The target was a glutaredoxin family protein.

Target sequence: MSKLVTLYTKPGSCGQCTSTRRSLDGAKIPYQEIVVNPSDKQSIDELKLIAKKLGEPETMPYVMVLDLDTEDTDGWFGYRPDKIDALELEIAGMPGGQE

Starting nanobody, numbered sequentially along the chain: QVQLQESGGGLVQAGGSLRLSCTTSGFVDHIIMESWFRQAPGEEREFVGAIYFIGGSTDYADSVKGRFTISRDNAKNTFYLQMNSLKTEDTAVYYCAKLGLLVIGGDVEWRLYWGQGTQVTVSS

Backbone model:
């Protein structure tokens, strides 16, 4: 099973970014980190618009998960250990799998 | 209707080069990624590289880093994969993809759009 995980963070102090990195690292989930510079107005405006369209508060980080087998997508803002825990289980196989 | 179409695949000798193109017809809202993937028979689909629109970075799989380059031509709504120093292990069907938002009646979701694939065969 192949996942492509992208982590959008901001530079400097970001507690939720730090917590998200730690949880992904602890779960041994590979990811690409993209640091969005505050001076990159276009990227910031795009993230605000995406958050607005999704009905979510724009609170960094933003995590995007692509499932290359099912073509499903998922994404969330902020630190979501519930989402990261679920992703770890999905990569390792379904709970209650064929054991 | 959004459609992606790859072109430029074919047969090439090891050490050679190919340039793949991915042309999009239709409109993809809020594109955040343009990417290439590949799949050899019996293998899982593998990430090759991507342009990330938010943050403005490009990333490549370790297996192709330094040999492959992604570029784009906004005027043609086309992005490319330049493949140099090709190896037999690069043999695969190559797929282009775009990630953007799809808005249907006030519902919003991420949509990953795929091309149909183009065969690249590298002979020794």
């Amino acid at each position: 099973m192949s996942k492509l995980v992208t982590l959008y963070t901001k530079p400097g102090s970001c507690g939720q970014c730090t917590s998200t990195r730690r949880s992904l690292d602890g779960a041994k989930i590979p990811y690409q980190e993209i640091v969005v510079n505050p001076s990159d107005k276009q990227s910031i405006d795009e993230l605000k618009l995406i958050a607005k369209k999704l009905g979510e508060p724009e609170t960094m980080p933003y995590v995007m998960v692509l499932d290359l087998d099912t073509e499903d997508t998922d994404g969330w803002f902020g630190y979501r250990p519930d989402k990261i825990d679920a992703l770890e289980l999905e990569i390792a196989g379904m709970p209650g799998g064929q054991e | 209707q959004v459609q992606l179409q790859e072109s430029g695949g074919g047969l090439v000798q090891a050490g050679g080069s190919l340039r793949l193109s991915c042309t999009t017809s239709g409109f993809v809202d809020h594109i955040i990624m343009e990417s290439w993937f590949r799949q050899a028979p019996g293998e899982e689909r593998e990430f090759v590289g991507a342009i990330y629109f938010i943050g403005g970075s490009t990333d490549y799989a370790d297996s192709v880093k330094g040999r492959f380059t992604i570029s784009r031509d906004n005027a043609k709504n086309t992005f490319y994969l330049q493949m140099n120093s090709l190896k037999t292990e690069d043999t695969a069907v190559y797929y282009c993809a775009k990630l953007g938002l799809l808005v249907i009646g006030g519902d919003v979701e991420w949509r990953l759009y795929w091309g149909q694939g183009t065969q690249v065969t590298v002979s020794s």

All structures and effects on binding described here were computed rather than measured, and may be mistaken.

## Candidate 1: T58I

The first substitution, T58I in the nanobody's CDR2, came out ahead in the prediction and was carried forward. Neither threonine nor isoleucine made a lasting contact with the target. The gains lay in CDR3, where V103 settled against the target's L49 and W110 against its K53. The contacts did not explain how a change at position 58 produced them.

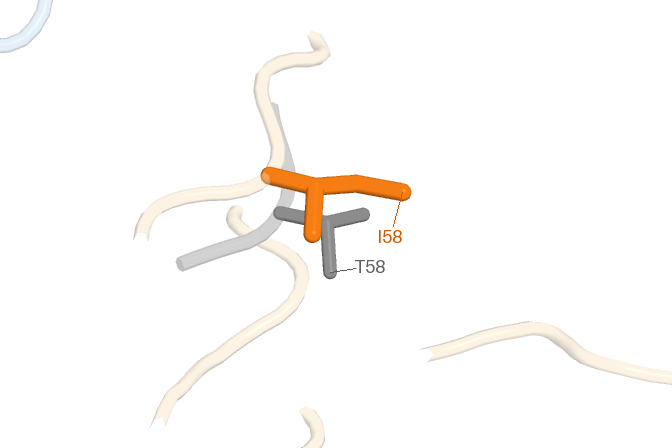
T58I, with the old side chain in gray and the new in orange; target residues, blue in close-ups, are too distant to appear here. Each close-up shows one of several predicted models, with close polar atoms joined by dashes; the text counts only contacts that most of the models share.

## Candidate 2: G106E

G106E, in CDR3, left the prediction essentially unchanged and was not kept. The glycine had only grazed the target's K52, and the glutamate found no stable partner, despite carrying a charge that could complement lysine. Binder V103 also lost its contact with target L49, at no evident cost.

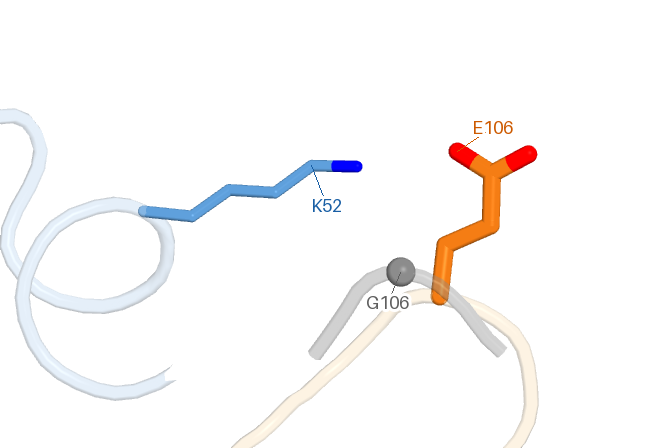
The binder's G106E, shown with target K52.

## Candidate 3: L112A

With L112A in CDR3, the modelled interface was about as good as before, and leucine stayed. It had rested on the target's E71, whereas the shorter alanine only brushed L66, E71 and T73. Binder V103 and W110 lost some packing, but D29 gained a salt bridge and H30 a hydrogen bond, both to target K53, and F37 reached target L66. These shifts may have cancelled out.

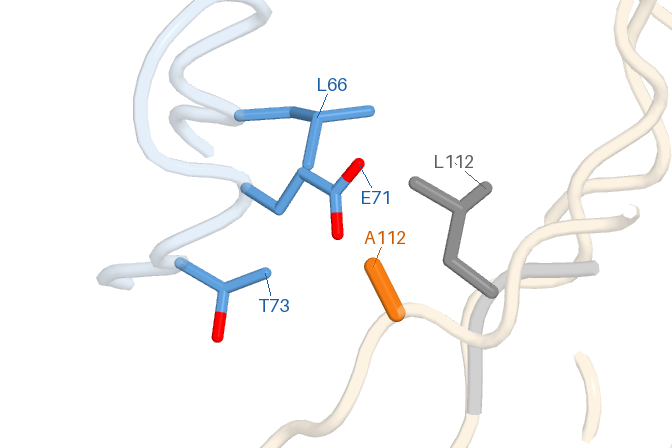
L112A alongside target residues L66, E71 and T73.

## Candidate 4: H30N, G55L and V108E

Combining H30N, G55L and V108E, one in each CDR, put this candidate far behind in the prediction. In the best design so far, H30 hydrogen-bonded to target E46, the G55 backbone to target S43, and the V108 backbone to target K53. The variant could not be placed reliably on the target, so there were no new contacts to interpret. Leucine may have crowded the space around position 55, but no single substitution could be blamed.

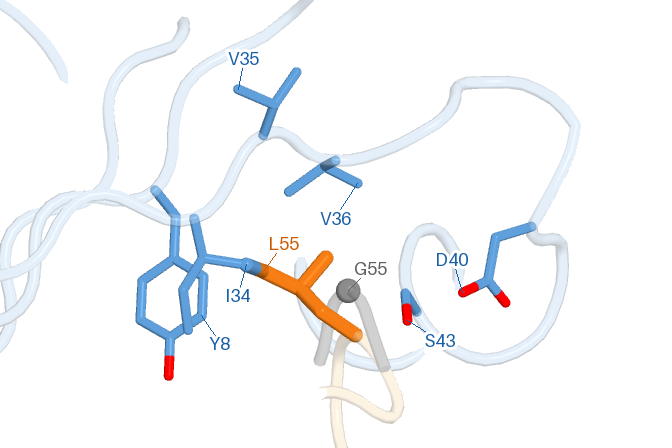
G55L with the target's Y8, I34, V35, V36, D40 and S43.

## Candidate 5: L102R

The CDR3 substitution L102R made no appreciable difference to the prediction and was set aside. Neither side chain engaged the target consistently, which probably explains why exchanging a hydrophobic residue for a charged one mattered so little.

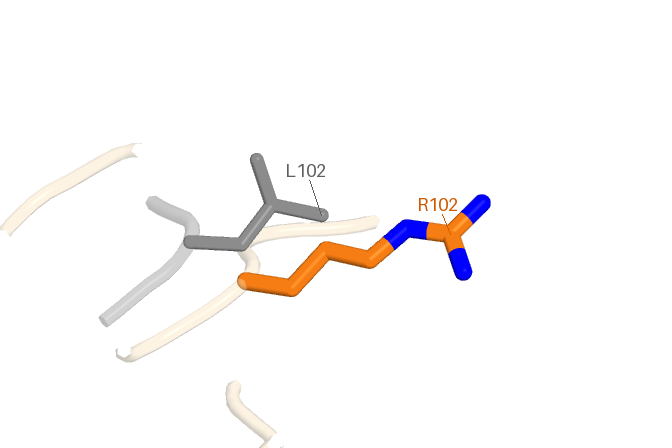
L102R, with no target residue near enough to be drawn.

## Candidate 6: G55K, D59Q and V108Q

The modelled interface deteriorated sharply when G55K and D59Q in CDR2 were combined with V108Q in CDR3. Locally, CDR2 looked well accommodated: K55 kept the backbone hydrogen bond to target S43, lay against I34 and bonded to the V35 backbone, while binder Q59 made fuller contact with target Q32. Q108 still touched target K53 but lost the backbone hydrogen bond to it, and binder V103 and W110 each gave up a contact. A looser CDR3 grip was one possible cause, although the contacts did not clearly account for so large a drop.

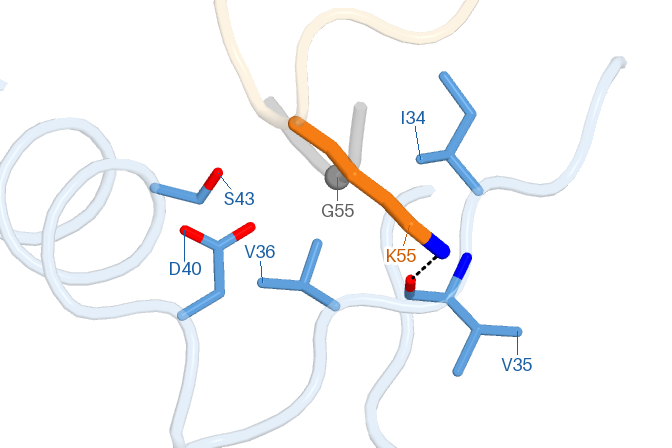
G55K among target residues I34, V35, V36, D40 and S43.

## Candidate 7: I54F

On its own, I54F in CDR2 was expected to hurt binding severely. Isoleucine had nestled among the target's Y8, E46 and L47, between a strand and a helix. Phenylalanine lost all of that and merely skimmed I34 and D40, while binder H30 lost its packing against target E46 and L49. The site apparently accepted a compact, branched side chain but had no room for a ring.

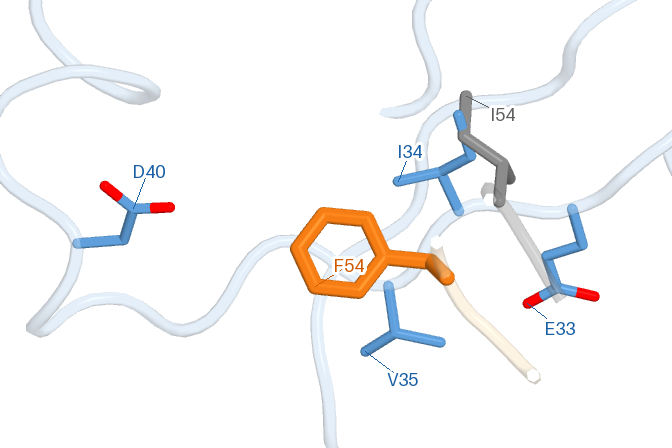
I54F with target E33, I34, V35 and D40, the old binder superimposed on the new pose.

## Candidate 8: I54Y

Tyrosine at the same position, I54Y, also came out behind the best design so far, though the predicted loss was less severe. It gave up isoleucine's contacts to lie against target I34 and S43, hydrogen-bonding to the latter. The nanobody shifted, gaining CDR3 contacts that included a salt bridge from D107 to target K53, while H30, F47 and Y52 each lost packing. The new interactions may have partly compensated, but neither aromatic residue occupied the site that isoleucine had filled.

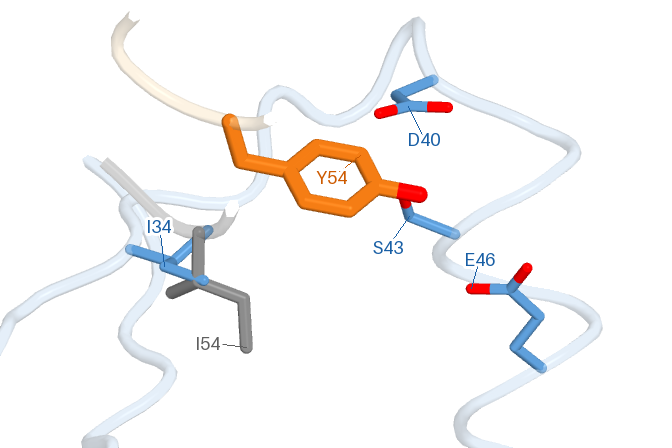
I54Y with target I34, D40, S43 and E46, the old binder overlaid on the new pose.

## Candidate 9: V108L

The modelled interface improved with V108L, which joined T58I in the best design so far. Leucine preserved valine's packing and backbone hydrogen bond with target K53, and also reached L49 on the same helix. Its extra carbon plausibly let it span the nonpolar surface formed by that leucine and the lysine's stem. The gain came despite some lost packing by binder L101, V103 and W110.

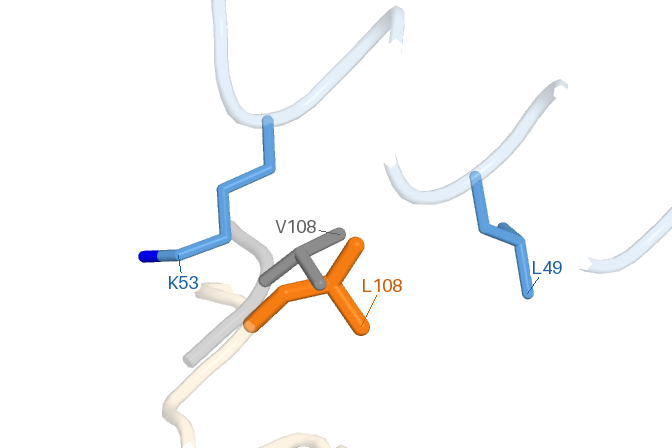
V108L beside the target's L49 and K53.

## Candidate 10: H30N, I54V and L108Y

Together, H30N, I54V and L108Y were expected to hurt binding. Asparagine lost histidine's hydrogen bond to target E46 and scarcely reached that residue. V54 kept isoleucine's partners on the target, Y8, E46 and L47, with less bulk. Y108 retained target L49 and the backbone bond to K53 but no longer lay against the lysine, which gained a salt bridge from binder E109. The weakened hold on E46 was a reasonable suspect, though the three effects could not be separated.

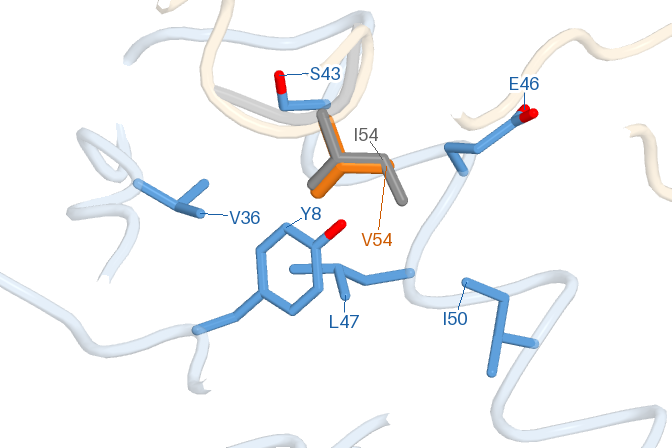
I54V surrounded by target Y8, V36, S43, E46, L47 and I50.

## Candidate 11: Y52V, G55R and W110V

The candidate carrying Y52V, G55R and W110V fell far behind in the prediction, and no dependable binding orientation emerged. Previously, Y52 had covered target T6 and I34, G55 had bonded through its backbone to target S43, and W110 had lain across target I50, K53 and T73. Shrinking two aromatic residues probably removed much buried surface, and arginine may have been hard to fit in place of glycine.

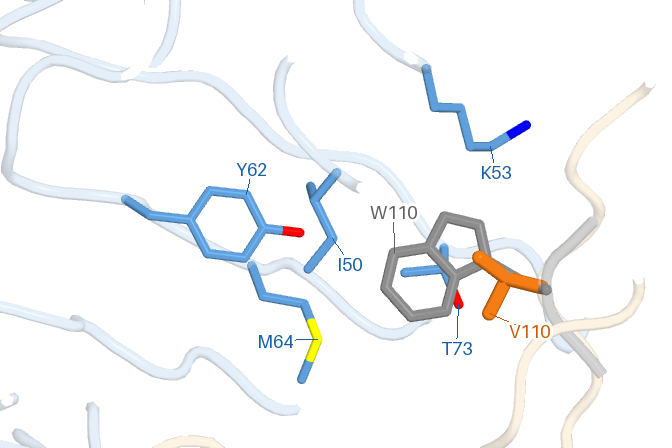
W110V with target I50, K53, Y62, M64 and T73, the variant placed on the earlier design's pose.

## Candidate 12: D29E

D29E, in CDR1, finished level with the best design so far and was not adopted. The substitution lengthened the side chain without altering its charge, and neither form held on to the target. Two framework contacts disappeared with little predicted consequence, those of F37 with target L4 and F47 with target Q32.

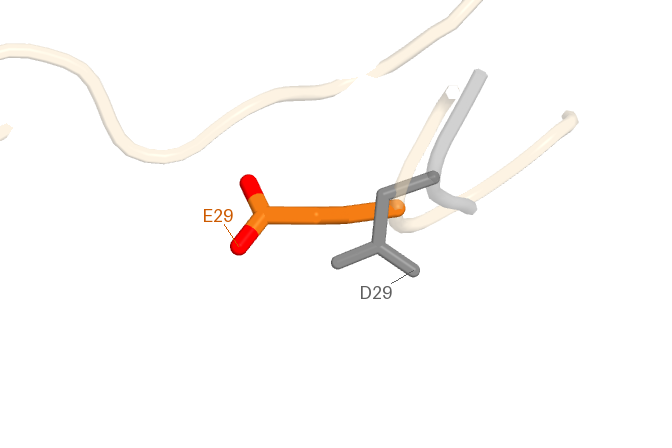
D29E, with no target residue within drawing range.

## Candidate 13: V103R

V103R in CDR3 was expected neither to help nor to hurt, so valine remained. This position had already lost its contact with target L49 when V108L came in, and arginine established nothing new. Binder L108 stopped packing against target K53, but the overall result held.

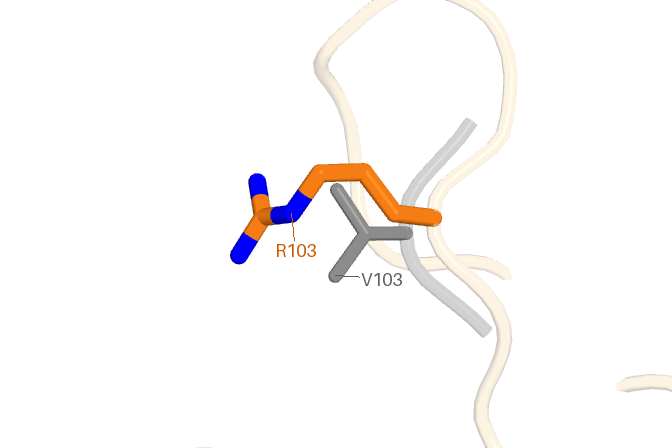
V103R, too far from the target for any of its residues to be shown.

## Candidate 14: D29E, M33I and W110F

D29E and M33I in CDR1, together with W110F in CDR3, were expected to help binding, and all three were carried forward. E29 still had no partner. M33 had leaned on target L4, whereas I33 made only glancing contact with L4, T6, Y8 and M64. F110 kept tryptophan's contacts with target I50, K53 and T73 and added M64.

Elsewhere, binder I32 gained target M64, F47 gained M1 and Y52 gained Q32, while F37 lost L4. The smaller ring may have sat more snugly on this largely hydrophobic patch. D29E alone had been neutral, which pointed toward M33I, W110F or the combination without distinguishing among them.

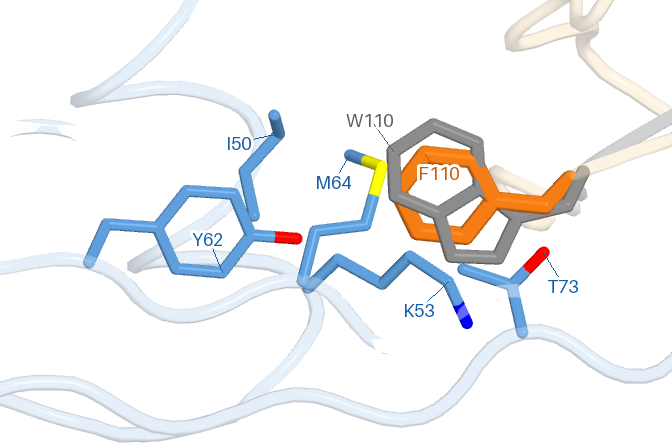
W110F against target residues I50, K53, Y62, M64 and T73.

## Candidate 15: I33Y, Y52L and F110Y

With I33Y, Y52L and F110Y, the modelled interface deteriorated greatly. Y33 hydrogen-bonded to target T6 and met M64 and L66, while Y110 bonded to target Y62 but lost I50. L52 held only target I34, letting go of T6 and Q32. The binder also lost the contacts of R45 and F47 with target M1, and the salt bridge from E109 to target K53. New hydrogen bonds evidently did not make up the difference, perhaps because burying a hydroxyl also means stripping it of water.

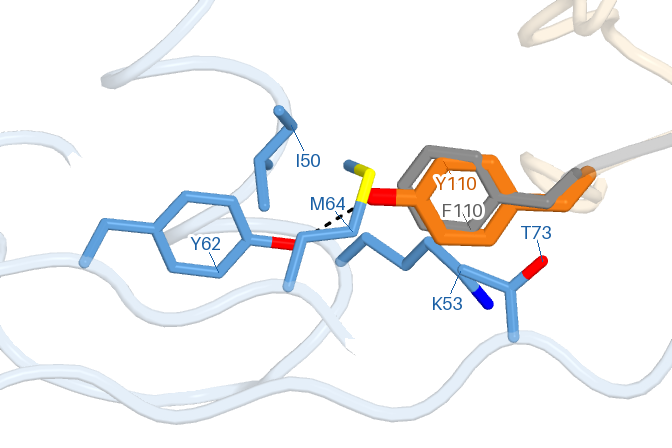
F110Y with the target's I50, K53, Y62, M64 and T73.

## Candidate 16: Y52L

Y52L by itself came out behind in the prediction. Tyrosine had spanned the target's strand residues T6, Q32 and I34, and leucine again reached only I34. Binder R45 and F47 again lost their hold on target M1. A broad, flat ring seemed to suit this sheet surface better. The drop was smaller than in the preceding candidate, suggesting that I33Y, F110Y or both had added to that loss.

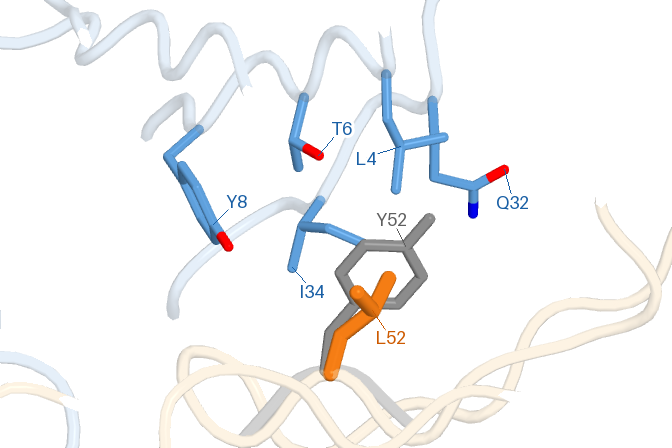
Y52L with target L4, T6, Y8, Q32 and I34.

## Candidate 17: H30R

The prediction hardly moved with H30R in CDR1, and histidine was retained. Arginine lay against the same target residues, E46 and L49, and replaced the hydrogen bond to E46 with a salt bridge. Either side chain appeared able to satisfy the glutamate, with the benefit of a full charge possibly offset by arginine's flexibility.

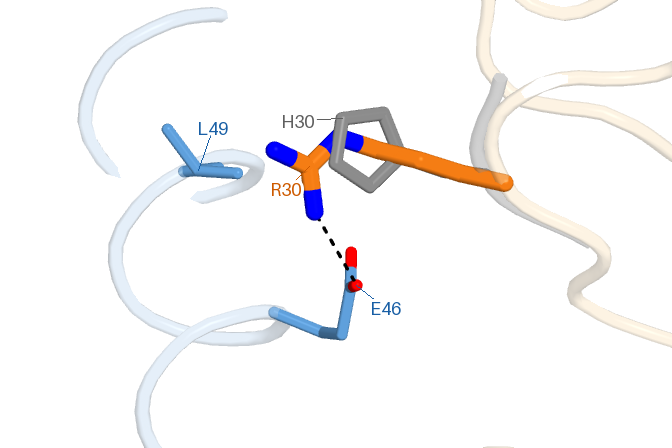
H30R next to target E46 and L49.

## Candidate 18: L108I

L108I left the modelled interface no better or worse overall and was not taken forward. Isoleucine kept leucine's contacts with target L49 and K53, including the backbone hydrogen bond, and added K52. Meanwhile, binder I32 lost target M64 and L99 lost target L66. Both isomers seemed large enough to cover this face of the helix.

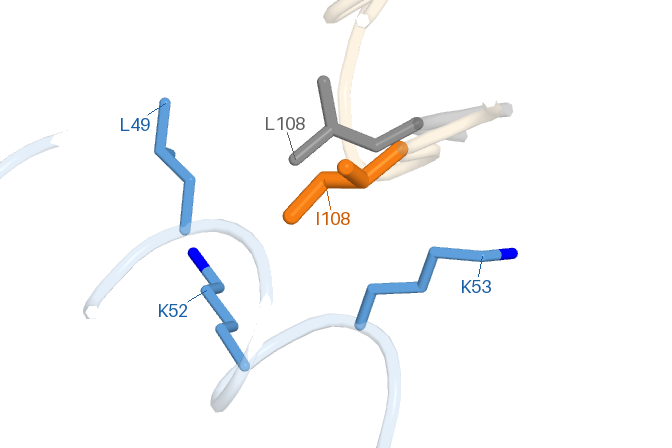
L108I beside target L49, K52 and K53.

## Candidate 19: I32L

The CDR1 substitution I32L roughly tied in the prediction, leaving the best design so far unchanged. Isoleucine had rested on target M64, while leucine only lightly met E46, I50 and M64. Binder F110 also lost target M64, which suggested that close packing on this methionine by these two residues was dispensable.

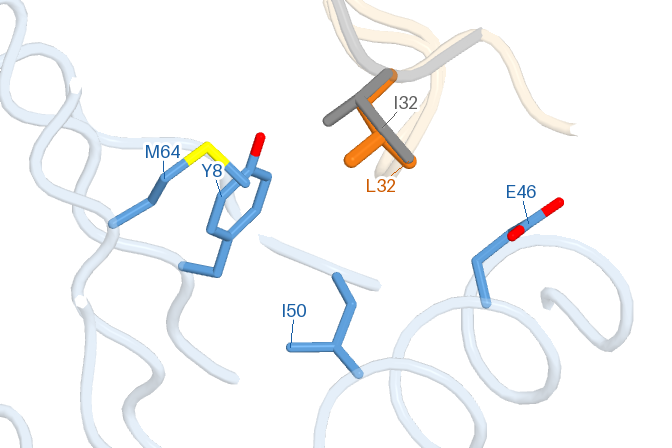
I32L with target Y8, E46, I50 and M64.

## The resulting design and the target's preferences

The overall best was candidate 14, which differed from the start by D29E, M33I, T58I, V108L and W110F. It came out far ahead of the starting nanobody in the prediction, with a confidently modelled interface.

Final sequence: QVQLQESGGGLVQAGGSLRLSCTTSGFVEHIIIESWFRQAPGEEREFVGAIYFIGGSIDYADSVKGRFTISRDNAKNTFYLQMNSLKTEDTAVYYCAKLGLLVIGGDLEFRLYWGQGTQVTVSS

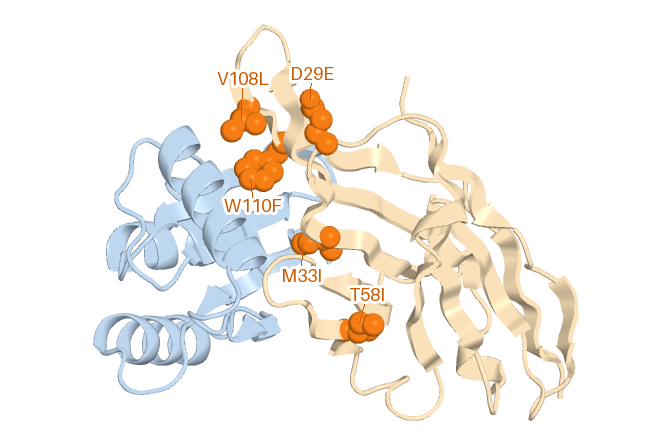
The whole final complex, with the target in pale blue, the binder in pale orange and the side chains that differ from the start as orange spheres.

In CDR2, the predictions favored tyrosine at 52 across the target's T6, Q32 and I34, and a compact, branched isoleucine at 54 against its Y8, E46 and L47. Glycine at 55 supplied a backbone hydrogen bond to target S43. Every candidate that enlarged it fell far behind, although each carried other substitutions too. Isoleucine was preferred to threonine at 58 for no visible reason.

Along the target's helix, the predictions favored histidine or arginine at binder position 30 to pair with E46, and leucine or isoleucine at 108 to cover L49 and K53 while keeping the backbone hydrogen bond. At 110, the best design placed phenylalanine on target I50, K53, M64 and T73, a choice tested only alongside D29E and M33I. Binder E109 added a salt bridge to target K53, L99 and L112 covered the strands around target L66, and framework residues F37, E44, R45, F47 and W114 held the target's M1, L4, L68 and D69.

Charges added at binder positions 102, 103 and 106 brought no predicted benefit. The clearest things to avoid were an aromatic ring at 54 and leucine in place of the ring at 52. Less certainly, since they appeared only in combinations, the predictions also disfavored asparagine at 30, polar residues at 108, and valine or tyrosine at 110. Overall, they favored hydrophobic side chains sized to each site, with the polar contacts to the target's S43, E46 and K53 preserved.